Designing a nanobody against a single-stranded DNA-binding protein from Actinomycetota

Target sequence: MRLHGRWQGALERELPSGDRLVTARVVVARPEGGVDALDCAVWPPGLRRRVLAWADGTQVEVAGSLRRRFFRTPAGAASRYEVQVQQIRRAPGPRGRRAATS

Starting nanobody, numbered sequentially along the chain: QVQLQESGGGLVQAGGSLRLSCAASGRTSIIAFMGWFRQAPGKEREFVAAIHWSGGDTYDADSVKGRFAISRDNAKNTVYLQMNSLKPEDTAVYYCAASEDEDWTSDTDPNTYWGQGTQVTVSS

Backbone model:
């Protein structure tokens, strides 16, 4: 899947195994109005370092695989969807370049 | 390696509202879930609500569904429990908890960190 939106809430996580990832959301505007927030997971070390340098609200293009993860909670069994990020890059914001006379 | 500090407890009239806060500090990168448990006198500690730390999905006990809402502020490493339509049966010590494990099944899981608790008392 491919997404274009605003990168938000990046957090580095450390698993009990010692493995690391970055979790974040991509906020995607709907054509009809409103937004969708899609959870993203970034595992490769190079990509992790790259995305951790980006400010909240950075426009991005994301390519990845949608995964449903299952786990247990005190309220019972649960699942969540996340995009496992394969490629990600910054993209031009809504105004693209500043209004320097083109 | 995680310290939890609760605040916001107190005395409130039935039908009232209260907001609990829990600030996490230390090695917060290991947190997978945060949540709230409560213990009334003479009862076992019971689950109230949990939030997936990075994803924001929430899970509520049936006894509080529709009345309590858990939320998170990423910038402050803080979770909140908004308690509305309070009943005398909600009177308890409320404990903040955090788990390193996404498979967090009970309050006896060894990968769980606990706050000291804050008293909530609901008068009729």
């Amino acid at each position: 899947m491919r997404l274009h939106g605003r990168w938000q809430g990046a957090l580095e996580r450390e698993l009990p195994s010692g493995d690391r990832l970055v979790t974040a959301r991509v906020v995607v505007a709907r054509p009809e109005g409103g937004v969708d927030a899609l959870d993203c997971a970034v595992w490769p070390p190079g990509l992790r370092r790259r995305v951790l340098a980006w400010a909240d609200g950075t426009q991005v293009e994301v390519a990845g695989s949608l995964r449903r993860r299952f786990f247990r909670t005190p309220a019972g069994a649960a699942s969540r969807y996340e995009v496992q990020v394969q490629q990600i890059r910054r993209a031009p914001g809504p105004r693209g370049r500043r209004a320097a006379t083109s | 390696q995680v310290q939890l500090q609760e605040s916001g407890g107190g005395l409130v009239q039935a039908g009232g509202s209260l907001r609990l806060s829990c600030a996490a500090s230390g090695r917060t990168s290991i947190i997978a879930f945060m949540g709230w448990f409560r213990q009334a006198p003479g009862k076992e500690r019971e689950f109230v609500a949990a939030i997936h730390w990075s994803g924001g999905d929430t899970y509520d006990a049936d006894s509080v569904k529709g009345r309590f809402a858990i939320s998170r502020d990423n910038a402050k490493n803080t979770v909140y429990l908004q308690m509305n339509s309070l009943k005398p049966e909600d009177t308890a010590v409320y404990y903040c908890a955090a788990s390193e494990d996404e498979d967090w099944t009970s309050d006896t899981d060894p990968n769980t960190y606990w706050g000291q608790g804050t008293q909530v008392t609901v008068s009729s």

All structures and effects on binding here are a model's predictions, presumably reasonable but never measured.

Candidate 1. In the binder's CDR2, Asp57 forms a salt bridge with target Arg80, and Tyr59 rests against target Phe71, Thr73 and Ala78. What follows from changing aspartate 57 to asparagine and tyrosine 59 to valine? Prediction: Binding is predicted to be far weaker. No reliable pose emerges; losing the charge, the ring or both may be responsible.

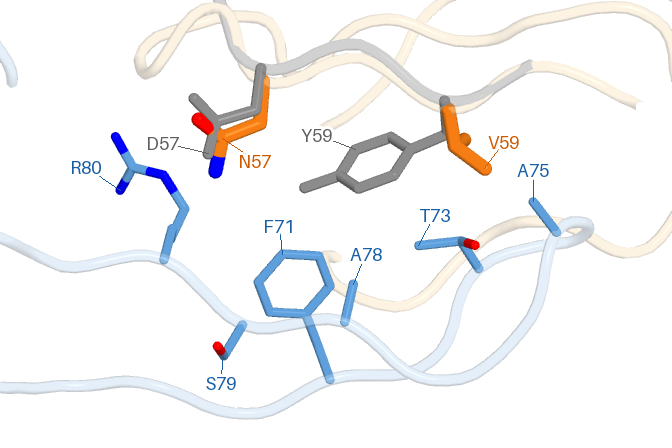
Asn57 and Val59 overlaid on the starting pose near target Phe71 and Arg80, with old side chains gray, new ones orange and target residues blue. Dashes in these pictures mark polar contacts in a single prediction; the description keeps to bonds found in a majority of the models.

Candidate 2. Binder Ser29 (CDR1) hydrogen-bonds to target Arg13 and Glu14, Ser54 (CDR2) touches target Thr23, and Trp104 (CDR3) meets target Arg72 and Pro74. What about serine 29 to tyrosine, serine 54 to asparagine and tryptophan 104 to glutamine? Prediction: This ranks far lower. Its placement is uncertain, and no single replacement can be blamed.

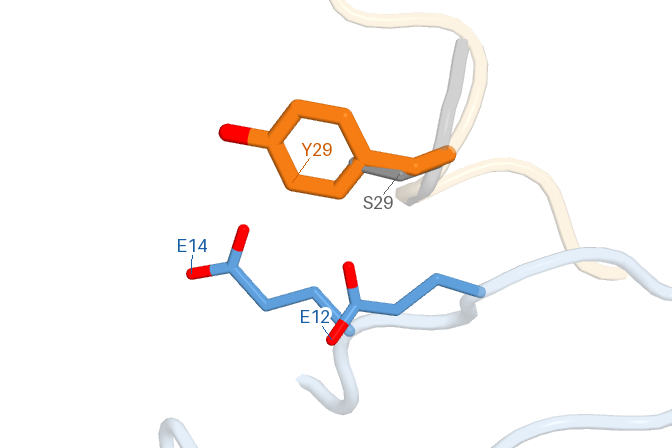
Tyr29 overlaid on the starting pose near target Glu12 and Glu14.

Candidate 3. How does serine 54 to leucine fare alone, next to target Thr23? Prediction: Predicted binding is much weaker. The model finds no dependable pose, suggesting that this spot favors a small side chain.

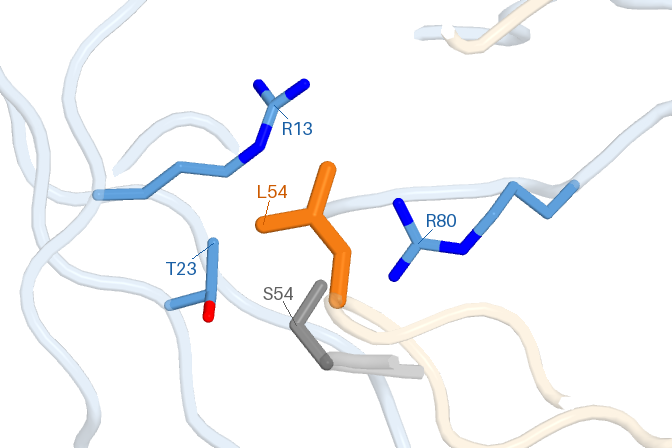
Leu54 with target Arg13, Thr23 and Arg80.

Candidate 4. In CDR1, Ile31 bonds through its backbone to target Arg13, which Ala32 grazes; CDR3's Glu102 pairs with target Arg69. What comes of isoleucine 31 to tyrosine, alanine 32 to valine and glutamate 102 to tryptophan? Prediction: The candidate is inferior by the score. Its pose is unresolved, but added bulk or the missing charge could be the cause.

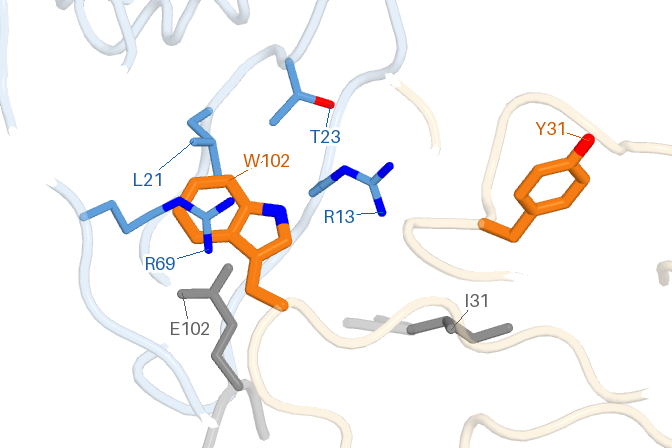
Tyr31 and Trp102 near target Arg13 and Arg69.

Candidate 5. CDR3's Glu100 only brushes target Arg13 and Pro16. What does glutamate 100 to tyrosine do? Prediction: It is predicted to bind far worse, with no settled pose. Such faint contacts do not explain the loss, though an acid may suit this arginine-rich target.

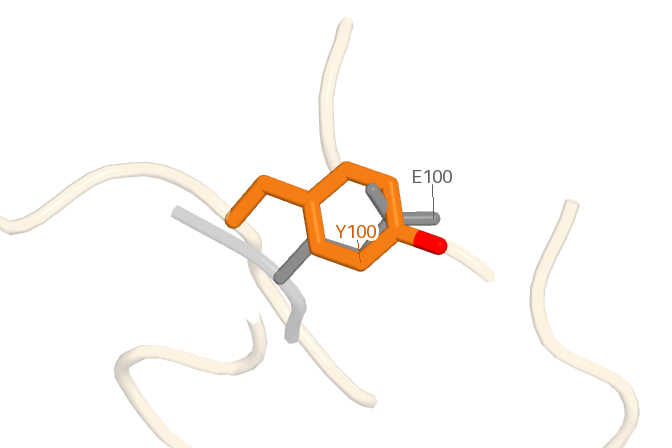
Tyr100, with no target residue close enough to draw.

Candidate 6. CDR2's Gly55 lies at the edge of target Asp39 and Arg80, while CDR3's Asp103 touches target Phe71 and bonds to the Arg72 backbone. How do glycine 55 to tyrosine and aspartate 103 to asparagine compare? Prediction: They rank higher and form the current lead. Tyr55 lies against target Asp39, Phe71 and Arg80 and hydrogen-bonds to Arg69 and Glu82, while Asn103 keeps the backbone bond. The ring plausibly fills empty space, although either replacement may contribute.

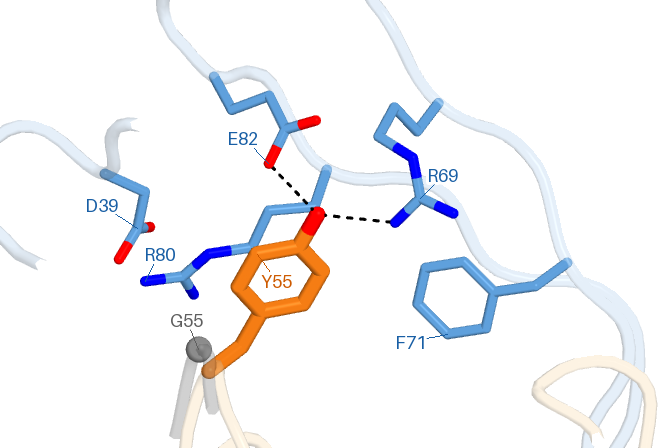
Tyr55 with target Asp39, Arg69, Phe71, Arg80 and Glu82.

Candidate 7. CDR1's Arg27 makes a salt bridge with target Glu14. What is the effect of arginine 27 to phenylalanine? Prediction: Predicted binding is far weaker. No trustworthy pose remains, probably because a neutral ring cannot replace the charge pairing.

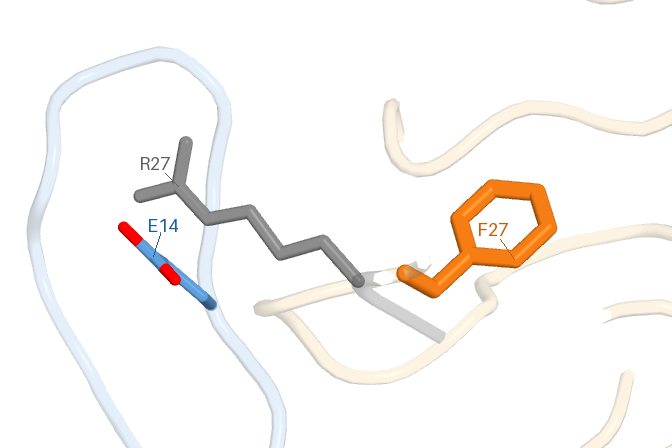
Phe27 overlaid on the earlier pose beside target Glu14.

Candidate 8. Binder Ala32 grazes target Arg13, and Tyr55 bonds to target Arg69 and Glu82. What happens with alanine 32 to proline and tyrosine 55 to phenylalanine? Prediction: The pair ranks much lower. Phe55 touches target Thr23, Asp39 and Arg80 but lacks the hydroxyl for those bonds. Proline may also strain CDR1.

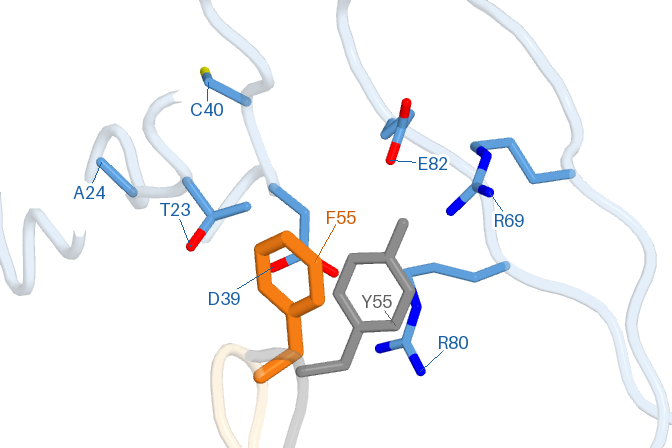
Phe55 among target Thr23, Asp39, Arg69, Arg80 and Glu82.

Candidate 9. Binder Ile30 (CDR1) touches target Glu14, His52 (CDR2) touches target Phe71, and Ser106 (CDR3) has no lasting contact. What about isoleucine 30 to threonine, histidine 52 to tyrosine and serine 106 to glycine? Prediction: This is predicted to bind better and becomes the current lead. Thr30 stays on target Glu14, Gly106 skims Pro74, and Tyr52 bonds to Arg13 and leans on Arg80. Binder Tyr55 trades its bond to target Arg69 for one to the Cys40 backbone. A better-seated CDR2 may explain the gain, but no replacement is isolated.

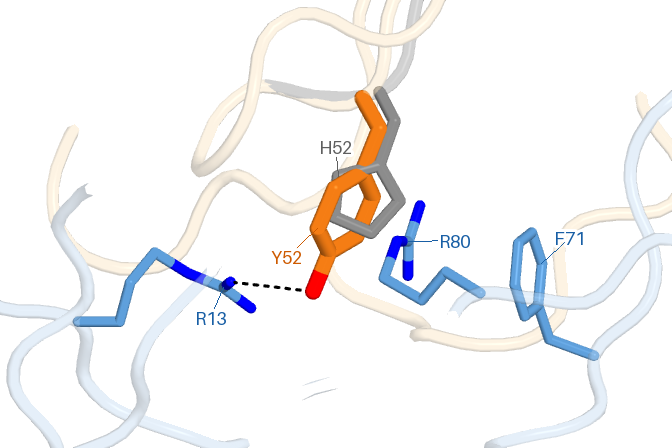
Tyr52 with target Arg13, Phe71 and Arg80.

Candidate 10. Binder Ser29 pairs backbones with target Glu14, Phe33 (CDR1) covers target Phe71 and Thr73, and Asn111 (CDR3) makes no regular contact. How do serine 29 to leucine, phenylalanine 33 to alanine and asparagine 111 to glycine fare? Prediction: Predicted binding is about unchanged, so the current lead stays. Leu29 lies along target Glu12 to Glu14. Ala33 loses contact, but binder Tyr52 takes over target Phe71 and Thr73, perhaps compensating.

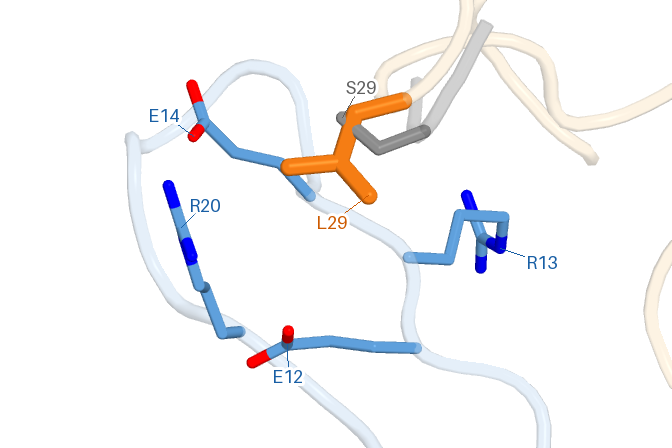
Leu29 near target Glu12, Arg13 and Glu14.

Candidate 11. CDR3's Asp109 has no consistent contact with the target. What does aspartate 109 to serine do? Prediction: It is superior by the score and is carried forward. Ser109 also stays clear, while framework Asn74 now touches target Leu11. The contacts offer no direct explanation.

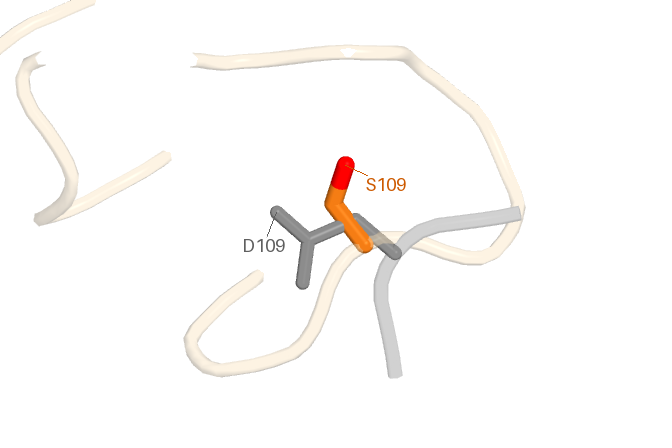
Ser109, with no target residue within drawing range.

Candidate 12. Binder Phe33 covers target Phe71 and Thr73, Tyr55 bonds to target Cys40 and Glu82, and CDR3's Asp101 grazes target Pro16. What follows from phenylalanine 33 to isoleucine, tyrosine 55 to glycine and aspartate 101 to serine? Prediction: The candidate ranks far lower. Ile33 and Ser101 make no stable contact, Gly55 hardly reaches the target, and binder Ser54 loses its bonds to target Arg13 and Thr23. Removing the tyrosine probably loosens CDR2, though the other replacements may matter.

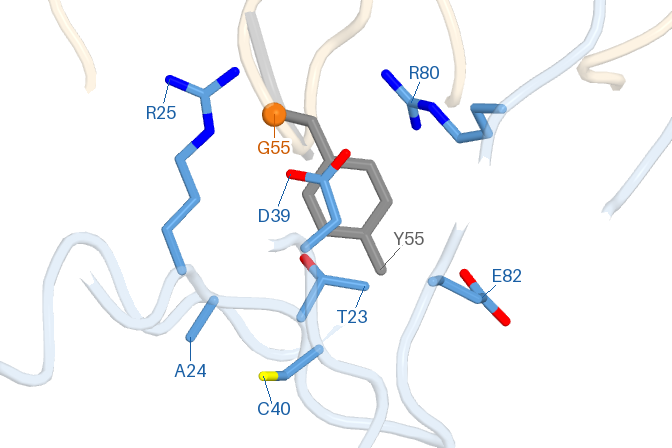
Gly55 near target Thr23, Asp39, Cys40, Arg80 and Glu82.

Candidate 13. Binder Tyr52 leans on target Arg80, and Tyr55 bonds to target Cys40 and Glu82. What about tyrosine 52 to phenylalanine with tyrosine 55 to phenylalanine? Prediction: This is predicted to bind much worse. Both rings keep their packing, but the bonds to target Cys40 and Glu82 vanish, as does binder Ser54's bond to target Thr23. At least one hydroxyl appears important, most likely that of Tyr55.

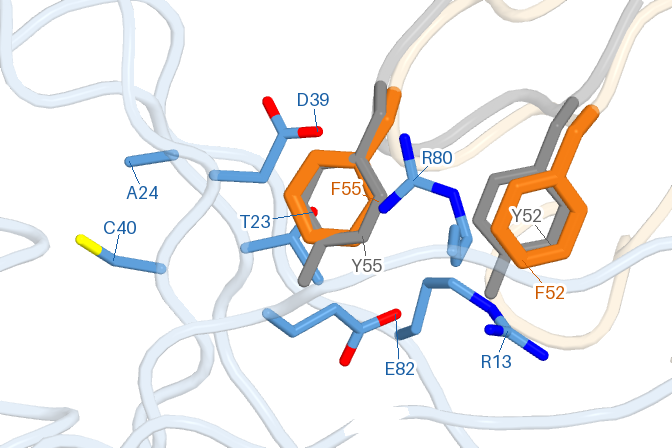
Phe52 and Phe55 near target Arg13, Cys40, Arg80 and Glu82.

Candidate 14. Binder Ile31 bonds to target Arg13, Tyr55 sits among target Asp39, Arg80 and Glu82, and Trp104 meets target Arg72 and Pro74. What comes of isoleucine 31 to threonine, tyrosine 55 to arginine and tryptophan 104 to phenylalanine? Prediction: It is far inferior by the score and cannot be placed reliably. Arg55 might be repelled by target Arg80 despite the nearby acids, but the causes cannot be separated.

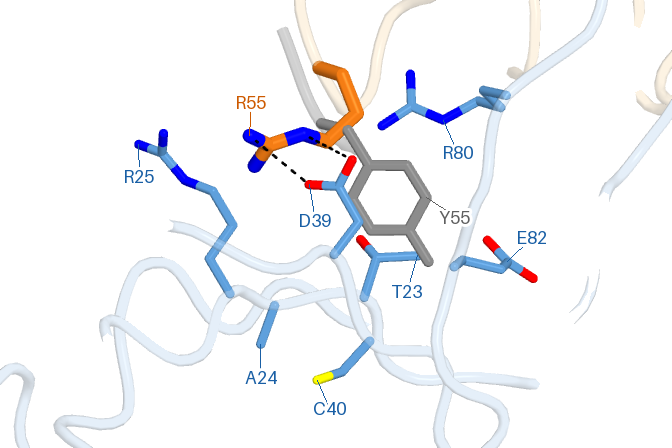
Arg55 near target Arg25, Asp39, Arg80 and Glu82.

Candidate 15. Binder Ser29 pairs with the backbone of target Glu14, and Tyr55 spans target Thr23 to Glu82. How does serine 29 to leucine do with tyrosine 55 to glycine? Prediction: Predicted binding is far weaker. Leu29 keeps the pairing, while Gly55 offers only a backbone bond to target Arg25. Since candidate 10 tolerates Leu29, the missing tyrosine is the likelier cause.

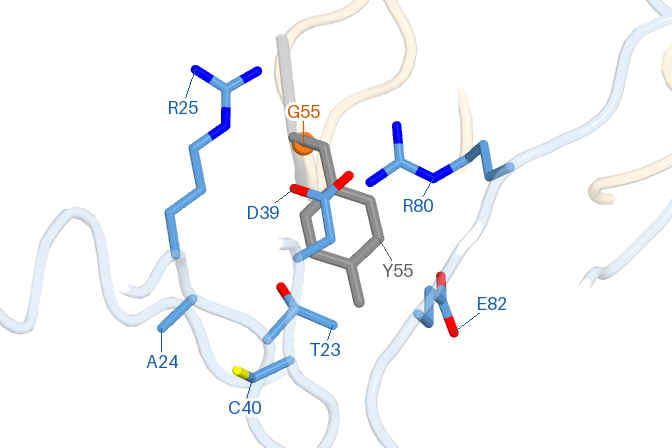
Gly55 with target Thr23, Arg25, Asp39, Arg80 and Glu82.

Candidate 16. In CDR2, Trp53 skims target Leu11, Asp57 pairs with target Arg80 close to the like-charged Asp39, and Tyr59 touches target Phe71 and Thr73. What about tryptophan 53 to isoleucine, aspartate 57 to glutamine and tyrosine 59 to tryptophan? Prediction: This ranks lower. Ile53 still skims target Leu11 and Trp59 extends to Ala75 and Ala78, but Gln57 forms no salt bridge. That loss may outweigh the wider packing and any relief from repulsion.

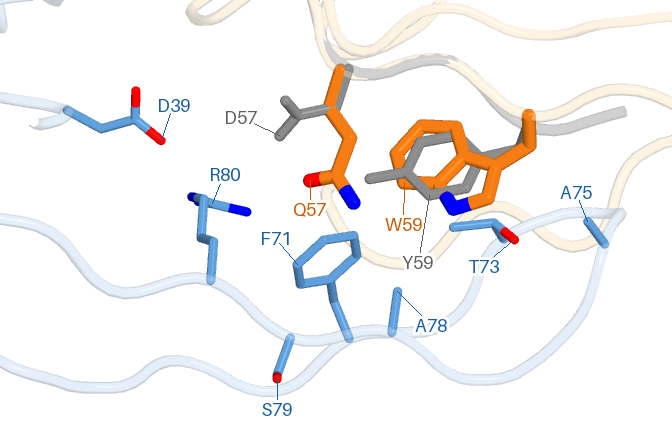
Gln57 and Trp59 near target Asp39, Phe71, Thr73 and Arg80.

Candidate 11 is the best overall and is predicted to bind far better than the start. It carries Thr30, Tyr52, Tyr55, Asn103, Gly106 and Ser109.

Final sequence: QVQLQESGGGLVQAGGSLRLSCAASGRTSTIAFMGWFRQAPGKEREFVAAIYWSYGDTYDADSVKGRFAISRDNAKNTVYLQMNSLKPEDTAVYYCAASEDENWTGDTSPNTYWGQGTQVTVSS

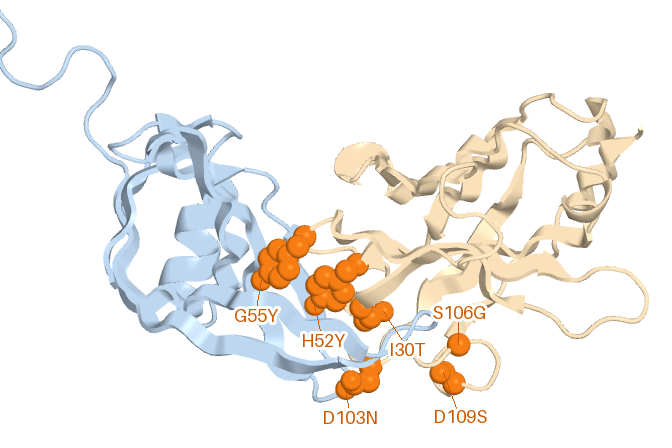
The whole final complex, with the target pale blue, the binder pale orange and side chains that differ from the start as orange spheres.

The predictions favor a tyrosine at binder position 55, its ring against target Thr23, Asp39 and Arg80 and its hydroxyl available to Glu82 and the Cys40 backbone. Nearby, they favor a small polar residue at 54 and probably tyrosine at 52 and an acid at 57, both facing target Arg80.

Along target Arg13 and Glu14, the favored binder has a positive charge at 27, backbone bonds from 29 and 31, and an acid at 102. Target Phe71 to Ala75 is covered by aromatic binder residues at 33, 37, 47, 59 and 104, although the ring at 33 may be replaceable. Binder Asn103 and Trp104 hold the target's Arg72 backbone.

The clearest replacements to avoid are leucine at 54, phenylalanine at 27 and tyrosine at 100, each tested alone. Every candidate that gives up Tyr55 also ranks far lower, though always alongside other replacements.